The target is a peptidoglycan binding-like domain-containing protein from Streptomyces.

Target sequence: MVSLAPTASAADGWCTTTIGVDRGGYHTLVPATSGGSTSCLMGKGSSGEAVEALQLALVICHGLDTGGIDGVYGGQTVAAVRTLQSQTGLYPDGVYGPDTRGKVSWRWYASPGVGATCARL

Starting minibinder: MIKKYRVRLKYVGKGRKVVFEESGKVVLLENLIYLVKVFSKLFEMLGVAKVVLDDSDPNYADITLEVYDEESQIVKDFFEILYKLYGIKLKKQ

Predicted structure:
Amino acid sequence: MVSLAPTASAADGWCTTTIGVDRGGYHTLVPATSGGSTSCLMGKGSSGEAVEALQLALVICHGLDTGGIDGVYGGQTVAAVRTLQSQTGLYPDGVYGPDTRGKVSWRWYASPGVGATCARL
Amino acid sequence: MIKKYRVRLKYVGKGRKVVFEESGKVVLLENLIYLVKVFSKLFEMLGVAKVVLDDSDPNYADITLEVYDEESQIVKDFFEILYKLYGIKLKKQ
């Protein structure tokens, strides 16, 4: 068996869904594996609600052009992720993983209350 | 008081494409399904609205939104994203 060793934190597989995260009365959705781990990967060719949650954060909180919030990790989403990675000191490979998860400002919504904010996990 | 909003989208051509007649913008239905799914999850978590996409009719897809808290930023974000990305405006009932 031949494989390339990762140069970043190990992941628990592909992000295929989202889970809710709450902190201090604010709530967001974060990409996750089907088993509930947020230590997961997405890249070009990924699709679904996990991709859409990332795109929502990139558009609203980072002002980056993902080619829409359409649940498709296409070239414009790759470019947006590379830009985020460069801006935050990560290697800009365009692949969402645990290190990138920590640098994304997610869109948090108050409950109770009506406020919203952008913040890292 | 619950405020209700709705939009009816007409299927056009092939490939599960829909159009909002007022904007004329053609959108893949799957894009709307993903958007509604994510916002439905958020609305449920927050208890401020309920959104449904109904694609059971052979000629139309319908998005309905019941809003319990119009001041909530997530409801405002949903309206803004639908309009800015897809040219879709929900109509108050």

Every structure and binding outcome here is predicted by computation, and none has been measured.

## Round 1: Q73D

The swap Q73D, in the binder's second helix, leaves predicted affinity about the same. Glutamine rests against target A116 and shares a backbone-to-backbone hydrogen bond with V114. Aspartate keeps the A116 contact but bonds to the backbone of target G115 instead, apparently an even trade. The starting design remains the incumbent, the best so far.

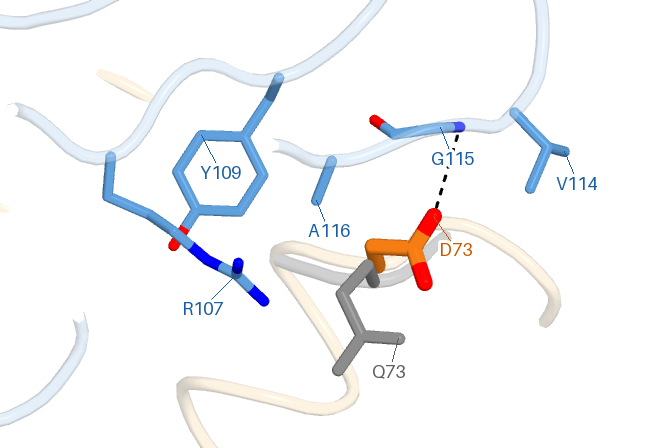
Q73D near target V114, G115 and A116, with the old side chain gray, the new one orange and target residues blue. Only one of the repeated predictions is pictured each time, with dashes for its possible hydrogen bonds; only those that persist from model to model count as bonds in the text.

## Round 2: I74A

One position along, I74A is predicted to improve binding. Both isoleucine and alanine lie against target Y109. Elsewhere, binder K41 gains a hydrogen bond to target T17 and binder L46 gains a backbone hydrogen bond to target S111, while Q73 loses its bond to target V114. The smaller side chain may let the surfaces settle together more comfortably. I74A is carried forward.

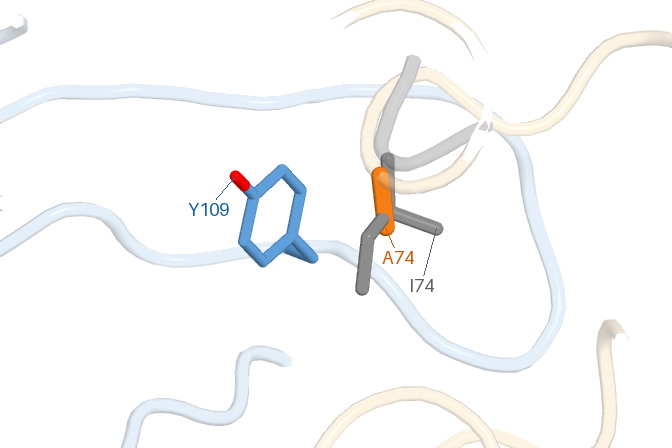
I74A beside target Y109.

## Round 3: N31K

In the binder's first helix, N31K makes no appreciable difference to predicted binding. Asparagine touches target D70, and lysine adds a salt bridge to it, while binder K41 loses its bond to target T17. Charge pairs often yield little, because both partners must give up favorable interactions with water. The incumbent keeps N31.

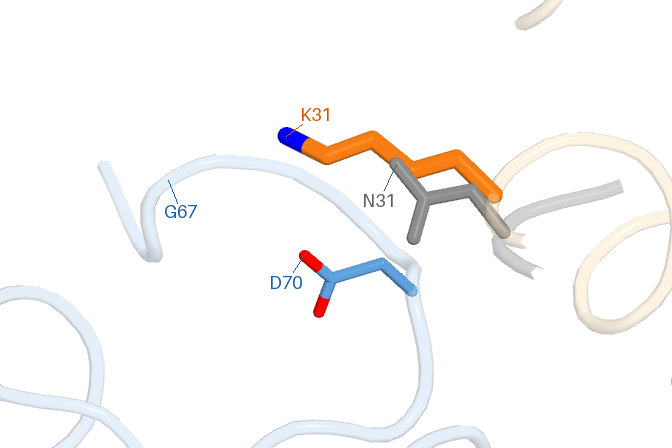
N31K with target G67 and D70.

## Round 4: A74Y

With A74Y, predicted affinity decreases sharply. Alanine sits against target Y109, but the tyrosine variant cannot be placed on the target with confidence, so its contacts are unknown. Since alanine also outperforms isoleucine, a reasonable inference is that there is too little room for an aromatic ring. A74 stays.

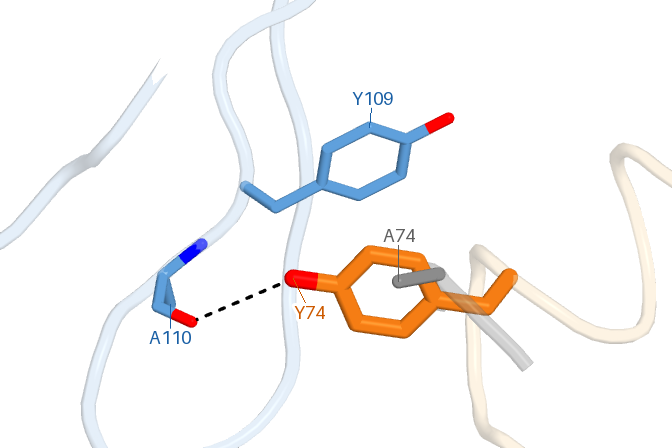
A74Y with target Y109 and A110.

## Round 5: D77N

D77N, in the second helix, brings a large predicted loss. Aspartate forms a salt bridge with target R107, and it both touches and hydrogen-bonds to target Y109. No reliable bound arrangement emerges for the variant. Asparagine is nearly the same size but neutral, which points to the negative charge as the important feature. The incumbent retains D77.

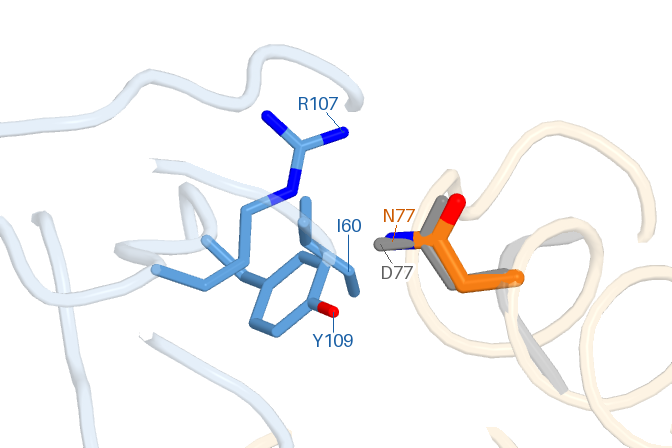
D77N laid onto the earlier design's pose, with target I60, R107 and Y109.

## Round 6: D69N

In the loop before the second helix, D69N is expected to help binding. Aspartate only grazes target G113, and asparagine only grazes V114. Binder Q73 recovers its backbone bond to target V114, while binder L46 sits less closely against target S111. These small shifts do not clearly explain the gain. The incumbent becomes I74A+D69N.

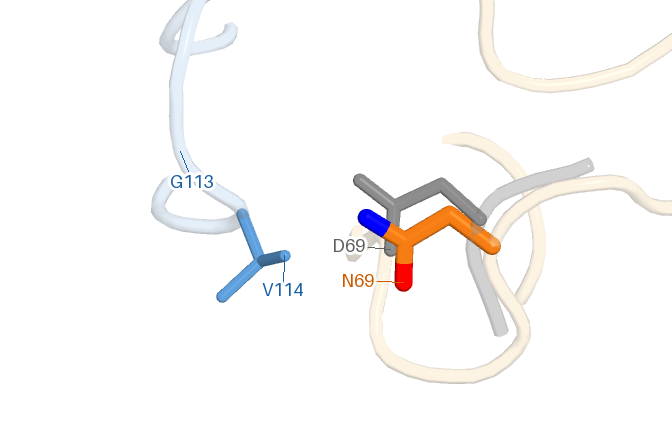
D69N near target G113 and V114.

## Round 7: Q73E

Predicted binding holds steady with Q73E. Like glutamine, glutamate lies against target Y109 and A116. It adds contact with target G115 but gives up the backbone bond to V114. Neither acidic replacement at this position offers an advantage, and that bond looks dispensable. Q73 stays.

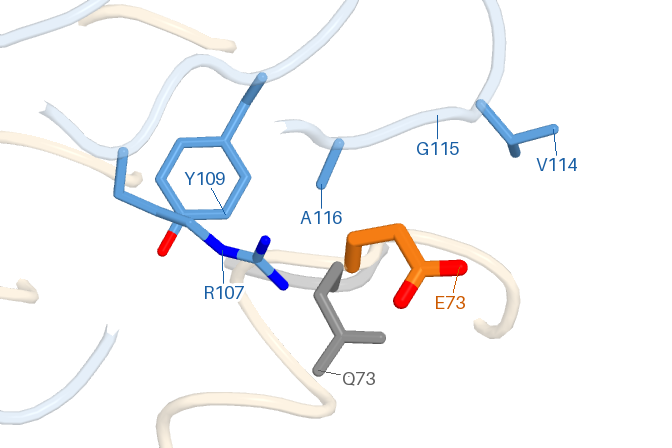
Q73E among target Y109, V114, G115 and A116.

## Round 8: E71N

The loop swap E71N has essentially no effect on predicted affinity. Either side chain leans on target V114, and the rest of the interface is undisturbed. This contact does not appear to need a charge, as makes sense for a valine partner. The incumbent is unchanged.

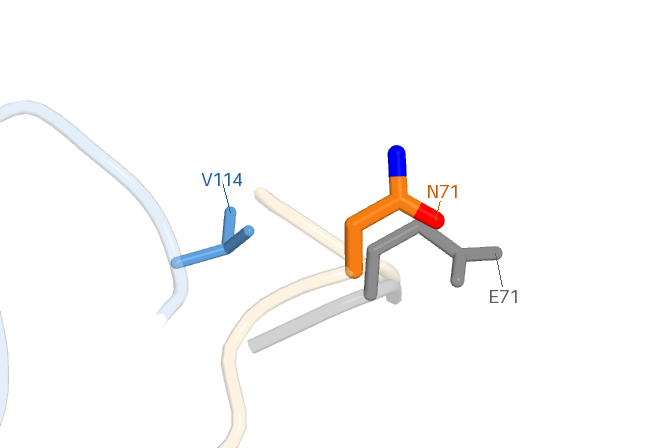
E71N beside target V114.

## Round 9: K41A

K41A, in the first helix, is predicted to impair binding. Lysine hydrogen-bonds to target T17 and T18, including the T18 backbone, lies along L29 and forms a salt bridge with E49. Alanine scarcely reaches target L29. Lysine probably suits this site because it offers both a hydrocarbon stem for the leucine and a charged tip for the polar groups. K41 is kept.

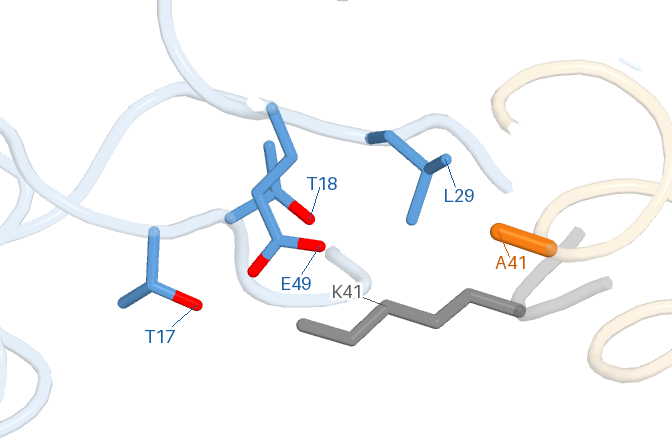
K41A with target T17, T18, L29 and E49.

## Round 10: A74E

Predicted affinity decreases with A74E. Glutamate preserves alanine's contact with target Y109 and adds a hydrogen bond to H27, and new contacts appear at target P112 and G113. However, binder M45 comes away from target L29, and binder L46 loses its hold on target Y109 and S111. The longer side chain seems to disturb its neighbors, consistent with alanine also beating isoleucine and tyrosine. The incumbent keeps A74.

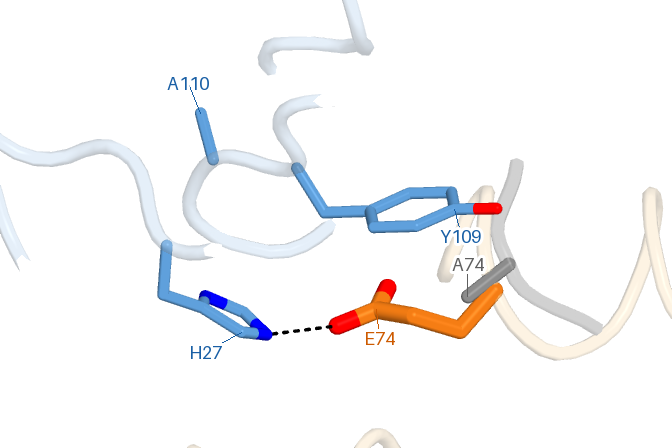
A74E with target H27, Y109 and A110.

## Round 11: I81Y

Farther along the second helix, I81Y leaves predicted binding roughly level. Isoleucine touches target I69, whereas tyrosine meets V59 and I60. Binder L35 picks up contact with target I69, and binder L85 lets go of G68. One hydrophobic arrangement appears to substitute for another, and the swap is not adopted.

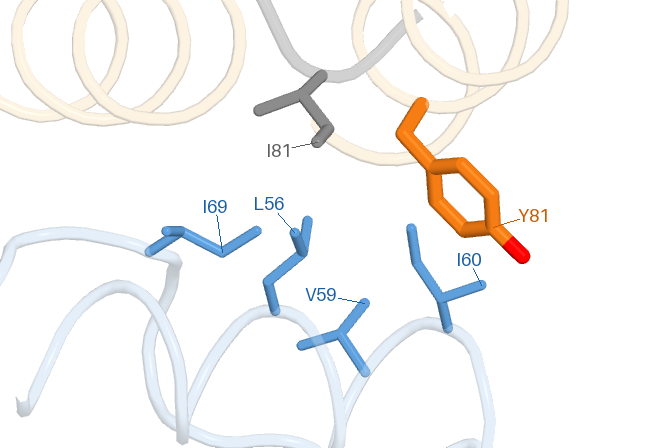
I81Y among target L56, V59, I60 and I69.

## Round 12: S72D

S72D, in the loop, is expected neither to help nor to hurt. Serine brushes target V114, and aspartate makes similarly faint contact with A110, G113 and V114. Binder E71 and Q73 lose their respective packing and backbone bond with target V114 at no evident cost, suggesting a forgiving part of the interface. S72 stays.

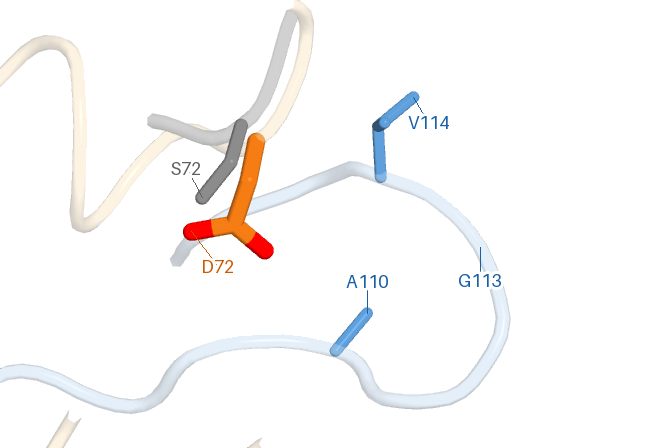
S72D near target A110, G113 and V114.

## Round 13: M45W

In the first helix, M45W is predicted to diminish binding. Methionine lies across target strand residues H27, T28 and L29. Tryptophan keeps these partners and extends to G20, V21 and D22, so the contacts alone do not explain the loss. A flexible methionine may follow the strand surface better than a broad, rigid ring. The incumbent retains M45.

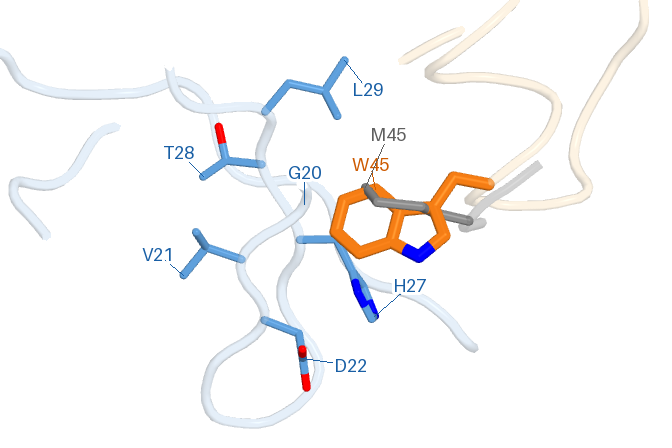
M45W with target G20, V21, D22, H27, T28 and L29.

## Round 14: F39V

Predicted affinity hardly moves with F39V, also in the first helix. Phenylalanine reaches target L56, while the shorter valine has no consistent target partner. That hydrophobic contact therefore seems to contribute little. With no gain on offer, F39 remains.

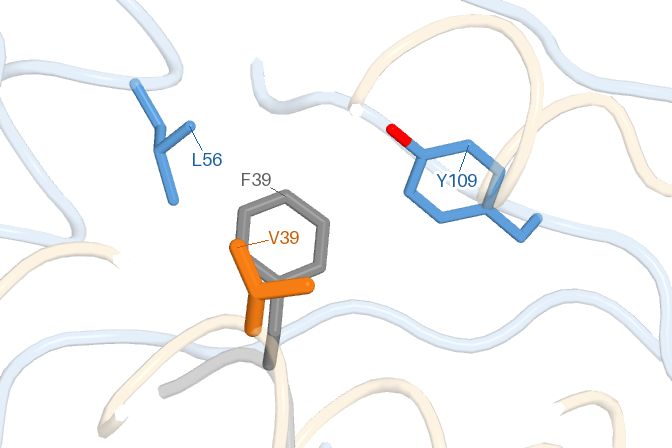
F39V with target L56 and Y109.

## Round 15: L85Y

L85Y, near the end of the second helix, is predicted to boost binding greatly. Leucine and tyrosine both rest on target loop residues G68 and I69, so no new partner accounts for the gain. One possibility is that a flat ring covers the exposed backbone around glycine better than a branched side chain does. The incumbent becomes I74A+D69N+L85Y.

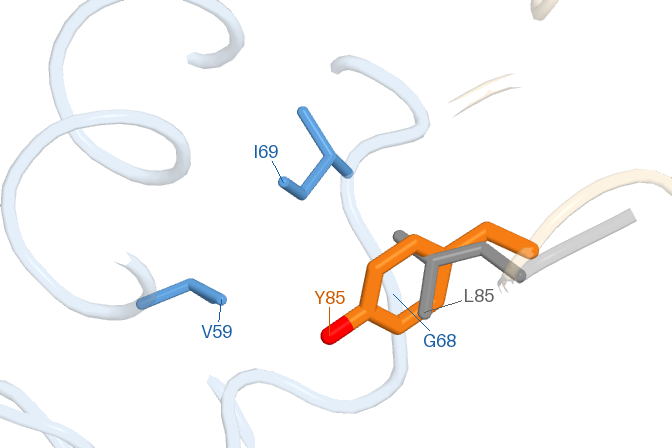
L85Y with target V59, G68 and I69.

## Round 16: L35Y

Back in the first helix, L35Y is expected to hurt binding. Both side chains press against target E52. The variant even adds a salt bridge from binder K37 to target E49, and brings binder I81 and Y85 against target I60 and V59, respectively. These contacts leave the loss unexplained, though the ring may fit poorly in leucine's space. L35 stays.

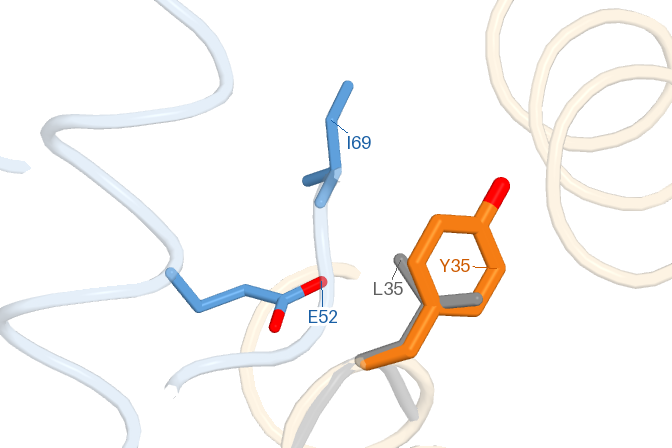
L35Y with target E52 and I69.

## What the target wants

The best design of the series is I74A+D69N+L85Y, with a large predicted gain in binding over the start.

Final sequence: MIKKYRVRLKYVGKGRKVVFEESGKVVLLENLIYLVKVFSKLFEMLGVAKVVLDDSDPNYADITLEVYNEESQAVKDFFEILYKYYGIKLKKQ

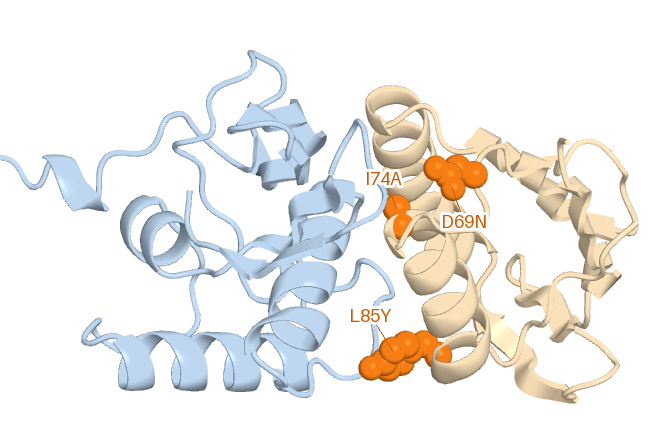
The whole final complex, with the target pale blue, the binder pale orange and side chains that differ from the start as orange spheres.

The predictions favor a charged anchor on each binder helix: lysine at 41, facing target T17, T18 and E49, and aspartate at 77, facing target R107 and Y109. Around these, shape appears to matter most. The preferred residues are a small alanine at 74 against target Y109, a flexible methionine at 45 over target H27 and L29, leucine at 35 beside target E52, and tyrosine at 85 on target G68 and I69. Neutral asparagine is favored over aspartate at 69, for unclear reasons.

Binder positions 31, 39, 71, 72, 73 and 81 tolerate the swaps tried. Binder Y34, K37, V38, L42, L46 and Y86 also line the modelled interface, but their importance is untested. For predicted affinity, the changes to avoid are trimming away the lysine at 41, neutralizing 77, enlarging 74, and placing bulky rings at 35 or 45, even when they add contacts.